The target is a pseudouridine synthase: MKVDPGVNRICVDGREVILPRENTSVLLYKPKGYVSTVRDPQGRPKVTDLVQLPGVRLFPVGRLDYMTSGLIILTNDGELAELMTHPRYGIWKTYHALVAGKPTSAALQQMRRGVPLPEGRSAPAKVRLLAVLSGGRSLLEISIREGKKRQVRKMCSYVGHPVIELKRTRIAFLGLHGLRPGEYRFLSRIEVERLKKLAKRKQES

The starting binder is an antibody Fv: VH: QVQLVQSGAEVKKPGASVKVSCKAFGYTFIEADIHWVRQAPGQGLEWVGWIDTFMGRTRYAQKFQGRVTMTRDTSISTAYMELSRLRSDDTAVYYCARTDQDDPYYFDSWGQGTMVTVSS VL: DIQMTQSPSSVSASVGDRVTIACQASQYIDKDLNWYQQRPGKAPQLLIYAASTLQSGVPSRFSGSGSGTDFTLTINSLQPEDFATYYCQQSYDSPWTFGGGTKLEIK

Folding the sequences together gives this model.
């Protein structure tokens, strides 16, 4: 009989005790055209389809839009999921946004200070022009610490520079290095604890 | 303002094909998907199928499988439904309707409808 | 496929009346139930989504309730513009399906 890797069972004083199982967390490079939900009423491909681990059931931490690519965490650790997603913990997420046109310094500064969104004004953000490209397009690096619906896209549209392509390149200290679209790697215990400590430090301040 | 504008009424003979267009305004076309729903005169609403405007994936109701093709042209923000081997019971108003790709649980906007009449 | 059964098929009522329309799914659909209004010669329009959430711009005299398999649309204090056909629709699983409709007519 094979042991479930997520559950350890032992007996103490004639009584069965379930030890806390080790949580599993992965960092996935989500391709475009995958939903970040465990269920889709339209039957579209899901991020969980890309991470098939026997005996382990993971759920996505936060969401990336269907058309957005880049980093997403999948986990069975509810504490990690809460700490990484709730706005009060303020975890930085960094995106590369390919936008229409060439933003002026004023447009960039407006996004840095915040723009009106349906859910309220966006919080201060980090915004950097990385490159001006052929075809009248530009590449921006945008870091935000909240997760309002389609926030980066709405910010860019507001200043007149709609997003053509969007990729999340960083979650806190986690980057894309070593991953191709659709690939994933395990997060180490050290990495998970560092993420949790980062979120808790913000709350203590 | 979101708006879906469909092509005009069509009169066809049995055995022919019809292609109905649905042009989107007021939003980024590839951020919402297009469904097609028809309504025969005096009858209820019937789902025909769906196209993922971003990836081009389609799904059709079983009764239309093999006779319907849904496509889109993202450069002109337009979805198409082509129905072939038309029969008199295909006479209906054909609607396009949209769903948000990241909240895909209801039709938040509808086209004005395209009457397709199939008669000999 | 999930069948949606709507009742009654028609209702005669007067301005100011309260009308209730029922919709039953053949299997569990959570709260993935929408209501549409269709006036004669017009496209349907969304009234309520997620069983009970009013679409922007819909008057508060419309309300929806239910979950699982049994759902209700209620119209309080009917107005002349409310005389139309009403459809429920499930979006729980593909293919998405509609109820047969309820025609609301002036008495």
């Amino acid at each position: 009989m094979k042991v479930d890797p997520g559950v350890n069972r032992i007996c103490v004083d004639g009584r069965e005790v379930i030890l806390p199982r080790e949580n599993t967390s992965v960092l996935l490079y989500k391709p475009k055209g995958y939903v970040s939900t465990v269920r889709d009423p339209q039957g579209r491909p899901k991020v969980t389809d890309l991470v098939q681990l026997p005996g382990v059931r993971l759920f996505p931490v936060g969401r990336l839009d269907y058309m957005t690519s880049g980093l997403i965490i999948l986990t069975n650790d509810g504490e990690l999921a809460e700490l990484m997603t709730h706005p009060r913990y303020g975890i930085w997420k960094t995106y590369h946004a390919l936008v229409a046109g060439k933003p002026t310094s004023a447009a960039l500064q407006q996004m840095r200070r915040g723009v009106p969104l349906p859910e309220g004004r966006s919080a201060p953000a980090k915004v950097r022009l990385l490159a001006v490209l052929s075809g009248g397009r530009s590449l921006l690096e945008i870091s935000i610490r909240e997760g309002k619906k389609r926030q980066v896209r709405k910010m860019c549209s507001y200043v007149g520079h709609p997003v053509i392509e969007l990729k999340r390149t960083r979650i806190a200290f986690l980057g894309l290095h070593g991953l191709r679209p659709g690939e994933y790697r395990f997060l180490s215990r050290i990495e998970v604890e560092r993420l949790k400590k980062l979120a808790k430090r913000k709350q203590e301040s | 303002q979101v708006q879906l504008v469909q092509s005009g009424a069509e009169v066809k003979k049995p055995g022919a094909s019809v292609k109905v267009s649905c042009k989107a305004f007021g939003y980024t076309f590839i951020e919402a998907d297009i469904h097609w729903v028809r309504q025969a005169p005096g009858q209820g609403l019937e789902w025909v199928g769906w196209i993922d405007t971003f990836m081009g994936r389609t799904r059709y109701a079983q009764k239309f499988q093999g006779r319907v093709t849904m496509t889109r042209d993202t450069s002109i923000s337009t979805a198409y439904m082509e129905l072939s081997r038309l029969r008199s019971d295909d006479t209906a108003v054909y609607y396009c309707a949209r769903t948000d790709q990241d909240d895909p649980y209801y039709f938040d906007s509808w086209g004005q409808g395209t009457m397709v009449t199939v008669s000999s | 496929d999930i069948q949606m059964t709507q009742s009654p098929s028609s209702v005669s009522a007067s301005v100011g009346d309260r009308v209730t329309i029922a919709c039953q799914a053949s299997q569990y659909i959570d709260k993935d139930l929408n209501w549409y209004q269709q006036r004669p010669g017009k496209a349907p329009q969304l009234l309520i989504y997620a069983a009970s959430t009013l679409q922007s711009g819909v008057p508060s005299r419309f309300s929806g309730s239910g979950s699982g398999t049994d759902f209700t649309l209620t119209i309080n204090s009917l107005q002349p513009e409310d005389f139309a056909t009403y459809y429920c629709q499930q979006s729980y699983d593909s293919p998405w399906t509609f109820g047969g409709g309820t025609k609301l007519e002036i008495k």

The site is mostly loops, spanning K32 and G33, the stretch from R39 to P45, a patch from R63 to M67, and the basic K149, R150 and R153. Target residues carry no prefix. Binder residues take H: (heavy) or L: (light) and are numbered sequentially along each chain. All structures and effects on binding here are computed, and none has been tested by experiment.

The first mutant is H:M55D + L:D93W. H:M55, in CDR-H2, rests against G33 and Y66, while L:D93, in CDR-L3, grazes R39 and P41. The pair is predicted to be very harmful, so the start remains the working design. No reliable binding geometry emerges, and neither edit can be singled out.

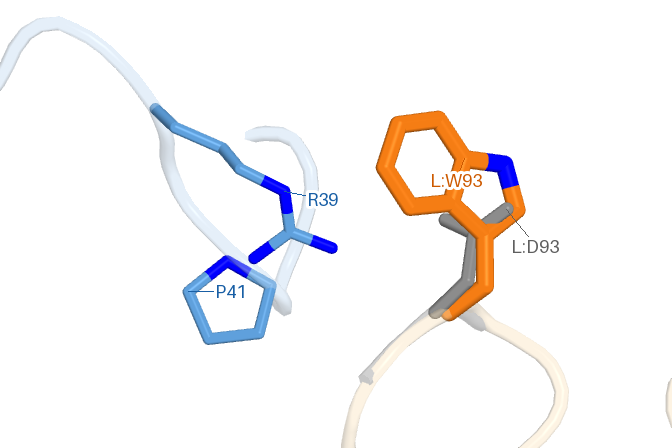
L:D93W near R39 and P41, overlaid on the earlier pose, with the old side chain gray, the new one orange and target residues blue. In every panel, a dashed line is a polar contact in that particular model; only those that persist from model to model count as bonds in the text.

Next comes H:E31D + H:R57H + H:Y105D + L:W96F. H:E31 forms a salt bridge with R150, H:R57 hydrogen-bonds to G33 and Y66, and both aromatics lie against P41. This mutant is far inferior by the score. It cannot be placed with confidence, perhaps because several contacting side chains shrink at once.

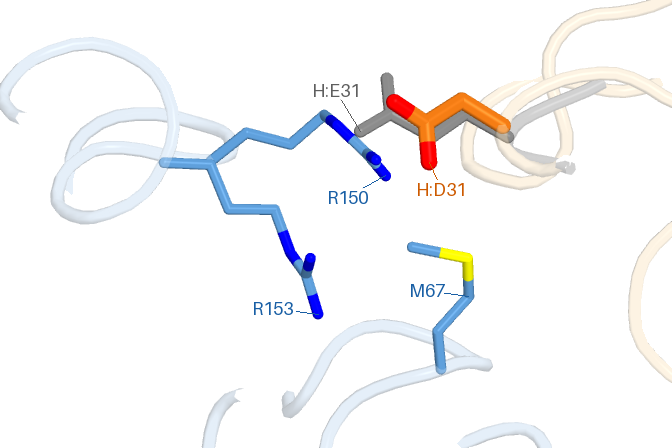
H:E31D with M67, R150 and R153, overlaid on the earlier pose.

H:W50S + H:R57V + H:D102R + H:P104V alters residues that touch Q42, P45, R150 and P41, respectively. Predicted binding is severely impaired, and the pose is uncertain. One possible cause is the charge reversal in CDR-H3, which replaces the salt-bridge partner of R150 with another arginine.

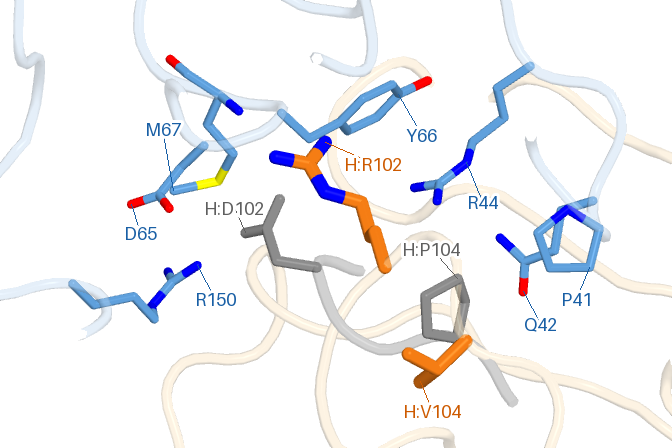
H:D102R + H:P104V amid P41, Q42, D65, Y66 and R150, overlaid on the earlier pose.

L:D93R reverses the charge at the fringe of R39 and P41. It is predicted to be harmless but brings no gain and is not kept. The arginine only brushes P41, while L:D32 gains a salt bridge to R39, so the acid at L:93 appears dispensable.

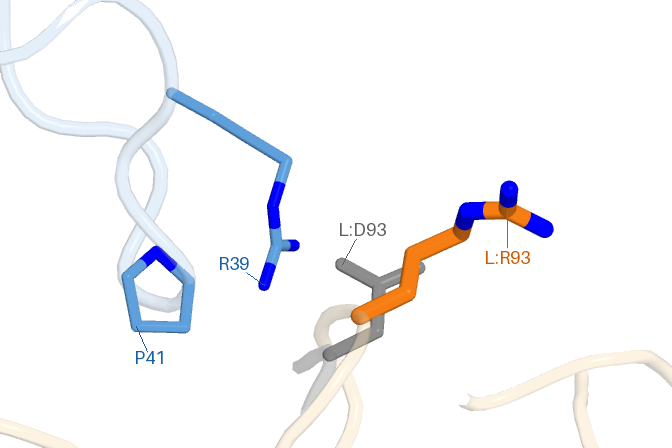
L:D93R beside R39 and P41.

In H:D52S + H:P104G + H:Y105F + L:S91W, the aspartate being replaced hydrogen-bonds to Y66, the proline and tyrosine sit against P41, and the serine skims it. The combination is predicted to be very harmful. No dependable pose results, although exchanging rigid proline for flexible glycine could loosen CDR-H3.

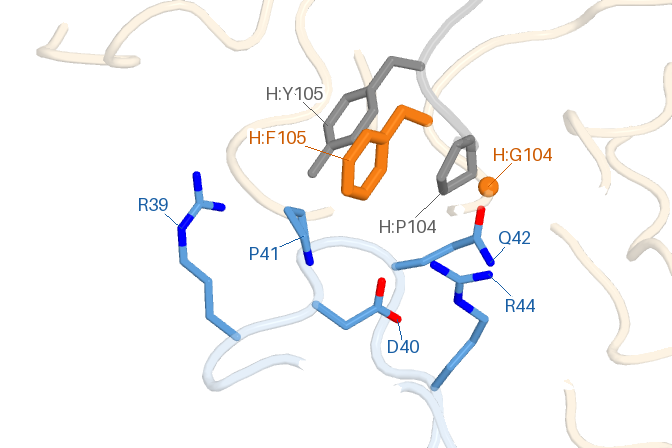
H:P104G + H:Y105F beside R39, D40, P41, Q42 and R44.

L:D32Y + L:D93K replaces a CDR-L1 aspartate that has no stable contact, along with the one bordering R39 and P41. The mutant is superior by the score and becomes the working design. L:Y32 lightly touches R39, and L:K93 remains peripheral. Such faint contacts do not explain the gain or show which edit supplies it.

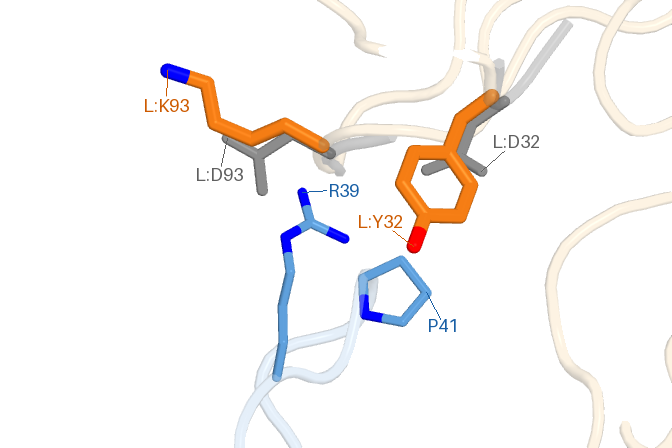
L:D32Y + L:D93K beside R39 and P41.

H:E31D + H:M55T + L:S94H + L:W96V changes the CDR-H1 partner of R150, the methionine over G33 and Y66, and two CDR-L3 contacts with P41. It is predicted to impair binding greatly. H:D31 keeps the salt bridge and L:H94 bonds to Q42, but H:T55 hardly reaches Y66 and L:V96 loses contact. The pose shifts, and H:R57 leaves P45 and Y66, suggesting that lost packing outweighs the new bond.

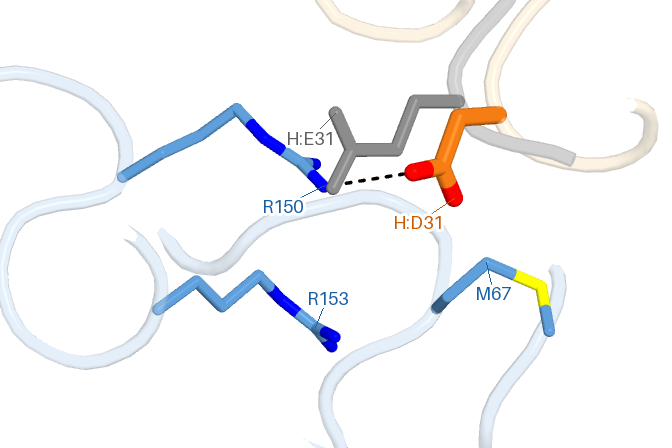
H:E31D with M67, R150 and R153.

The following mutant is H:W50R + H:R57Q + H:D100G + H:Y105D. H:W50 lies against Q42 and R44, H:R57 against P45 and H:Y105 against P41, while H:D100 pairs with K149 and R150. By the score it is much inferior, with no trustworthy pose. Losing aromatic surface and an acid while adding arginine near R44 may all contribute.

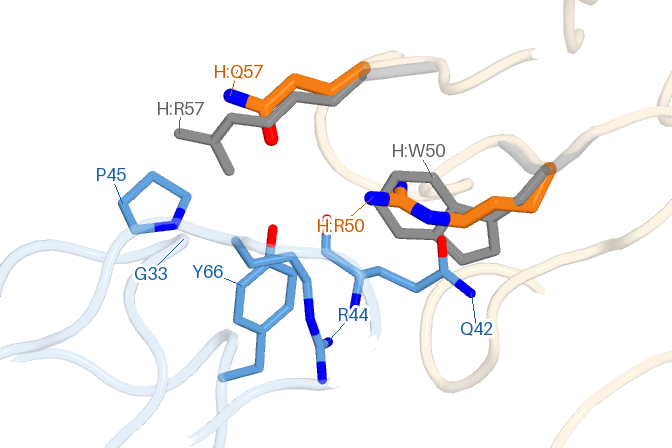
H:W50R + H:R57Q with G33, Q42, R44, P45 and Y66, overlaid on the earlier pose.

H:D103N + L:Y32A edits residues that only graze K149 and R39, respectively. The predicted harm is large. H:N103 still grazes K149, L:A32 loses touch, and H:D100 gives up its salt bridges to K149 and R150, although the heavy chain gains hydrogen bonds to Q42. Peripheral residues may therefore help position the contacts that others make.

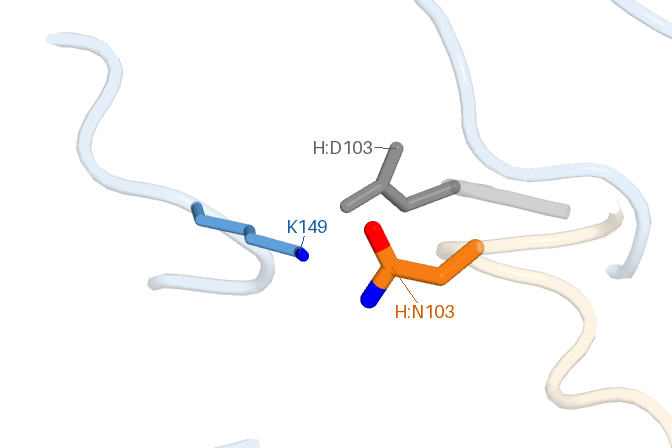
H:D103N beside K149.

H:F54W enlarges the CDR-H2 ring nestled among K32, Y66 and M67. This edit alone is predicted to impair binding severely. The complex cannot be modelled reliably, and the fused rings of tryptophan are plausibly too large for the space.

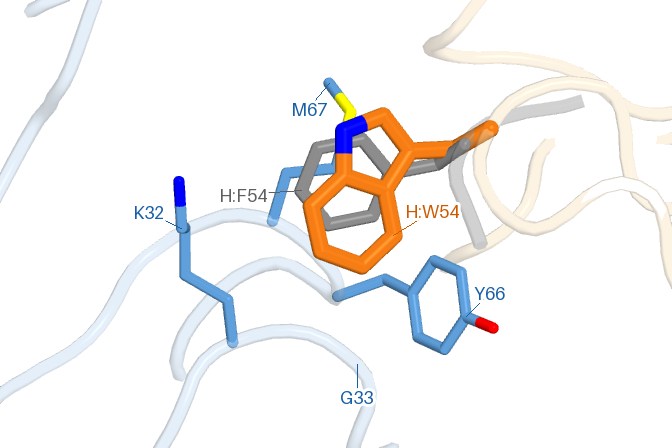
H:F54W among K32, G33, Y66 and M67.

With H:P104Y, tyrosine replaces the CDR-H3 proline resting on P41. The result is far inferior by the score and has no settled pose. Proline probably offers both a compact surface and a constrained backbone, which would also fit the earlier mutants carrying valine or glycine here.

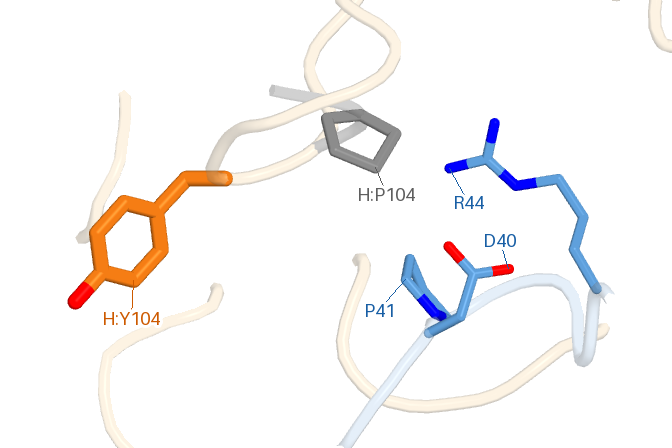
H:P104Y near D40, P41 and R44, overlaid on the earlier pose.

H:R57Y + L:Y32Q + L:S94T + L:W96S replaces the arginine spanning G33, P45 and Y66, the tyrosine near R39, and two partners of P41. Predicted binding is about unchanged, and the working design stays. H:Y57 merely brushes Y66, and L:Q32 and L:S96 make no lasting contact. L:T94 keeps the backbone hydrogen bond to P41 and also bonds through its side chain, which may offset the losses.

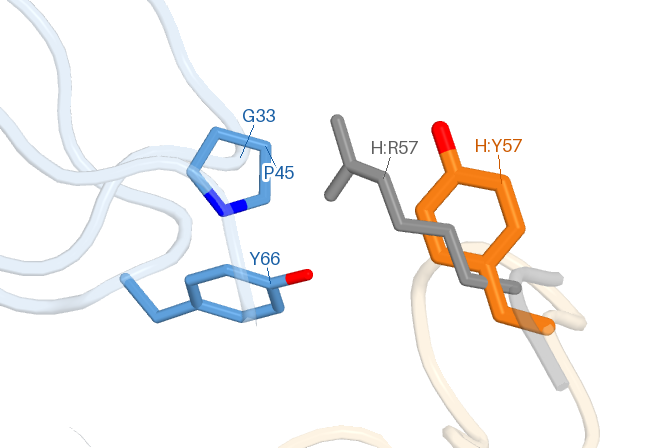
H:R57Y with G33, P45 and Y66.

H:M55W puts tryptophan where methionine covers G33 and Y66. It is predicted to be highly harmful. No convincing pose is found, possibly because a broad, rigid ring cannot fit where a flexible chain did.

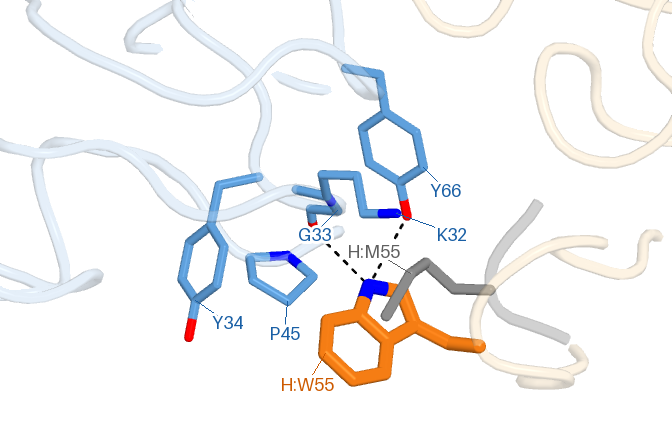
H:M55W among K32, G33, Y34, P45 and Y66.

H:M55K puts lysine at that same contact with G33 and Y66. The edit is predicted to be helpful and joins the working design. H:K55 only skims K32, G33 and Y66. Elsewhere H:D103 gains a salt bridge to K149, while H:E31 loosens against R150 and H:R57 loses its bond to Y66. A long, flexible chain may suit this position, but the contacts do not clearly explain why lysine surpasses methionine.

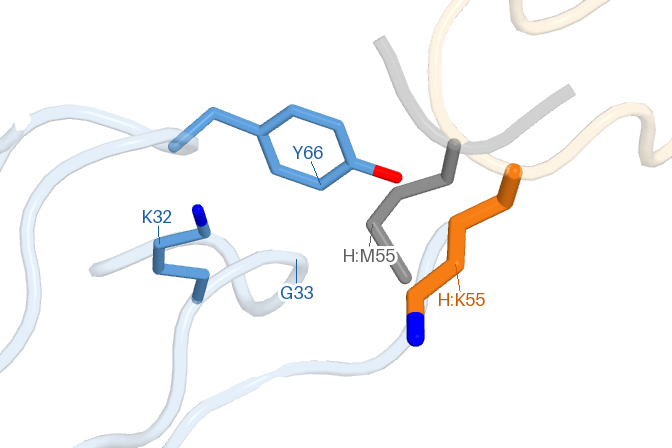
H:M55K beside K32, G33 and Y66.

H:Y105G + L:W96F changes two aromatics against P41, of which the tyrosine now also hydrogen-bonds to R39. This mutant is inferior by the score. H:G105 has no stable contact, whereas L:F96 lies against both P41 and Q42, so the missing tyrosine is the likelier cause.

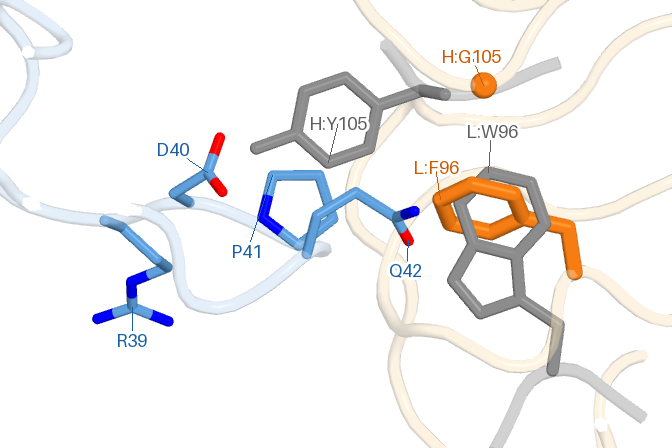
H:Y105G + L:W96F around R39, D40, P41 and Q42.

In H:D52E + H:F54Y + H:Q101V + L:W96F, all the original heavy-chain residues touch Y66, and the tryptophan touches P41. Together the edits are predicted to improve binding, and all enter the working design. H:E52 still hydrogen-bonds to Y66, H:Y54 keeps the same neighbours, and H:V101 retains its Y66 contact and backbone bond to R44. L:F96 adds Q42 and L:S94 regains its backbone bond to P41, while the H:D103 salt bridge disappears. A subtly closer fit is plausible, but no single edit can take the credit.

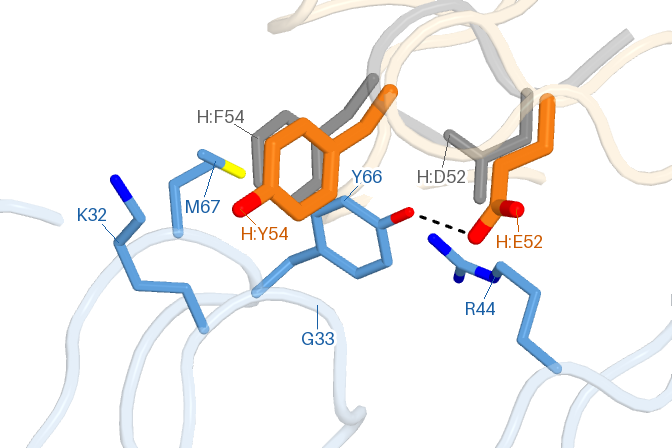
H:D52E + H:F54Y with K32, G33, R44, Y66 and M67.

H:I30F + H:E31I + H:Y105F + L:F96P changes a glancing contact with M67, a salt bridge to R150, and two rings against P41. The set is predicted to be harmful and is not kept. H:F30 settles against M67 and H:F105 stays on P41, but H:I31 cannot pair with R150 and L:P96 only brushes Q42. Those losses seem to outweigh the salt bridges that H:D100 regains.

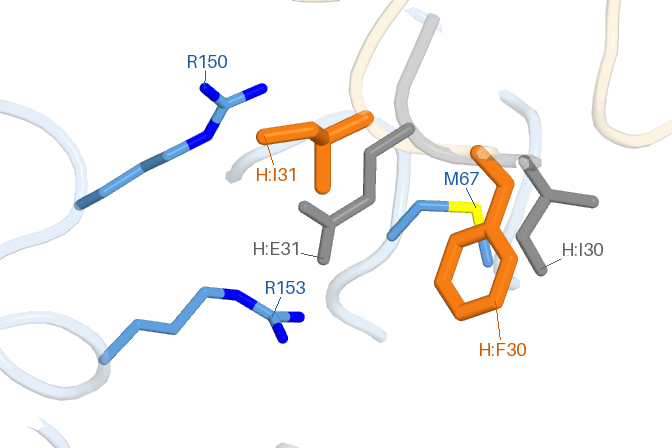
H:I30F + H:E31I beside M67, R150 and R153.

The best design overall carries H:D52E + H:F54Y + H:M55K + H:Q101V + L:D32Y + L:D93K + L:W96F. It is far superior to the start by the score, and its interface is predicted with confidence.

Its sequence is: VH: QVQLVQSGAEVKKPGASVKVSCKAFGYTFIEADIHWVRQAPGQGLEWVGWIETYKGRTRYAQKFQGRVTMTRDTSISTAYMELSRLRSDDTAVYYCARTDVDDPYYFDSWGQGTMVTVSS VL: DIQMTQSPSSVSASVGDRVTIACQASQYIDKYLNWYQQRPGKAPQLLIYAASTLQSGVPSRFSGSGSGTDFTLTINSLQPEDFATYYCQQSYKSPFTFGGGTKLEIK

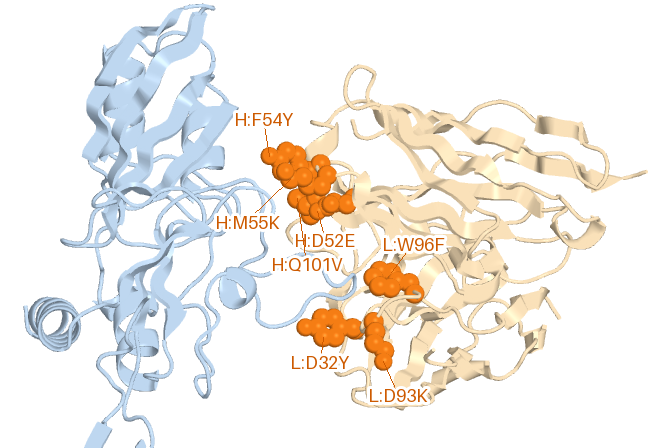
The final complex, with the target pale blue, the binder pale orange and side chains that differ from the start as orange spheres.

For this target, the predictions favor a binder that surrounds Y66 and P41 and offers acids to R150. Around Y66, they favor a hydrogen-bonding acid at H:52, a single aromatic ring at H:54 and a flexible lysine at H:55, with valine fitting at H:101. Around P41 and Q42, they favor proline at H:104 and aromatics at H:50, H:105 and L:96, supported by backbone bonds from L:Y92 to R39 and from a small residue at L:94 to P41. H:E31 and H:D102 supply the salt bridges to R150.

Many of these preferences rest on combined edits, and H:57 and L:96 can give up their packing in at least one combination without predicted cost. The clearest things to avoid are tryptophan at H:54 or H:55 and tyrosine at H:104. Less certainly, the predictions also disfavor removing the H:105 ring or stripping CDR-H3 of the acids that face K149 and R150.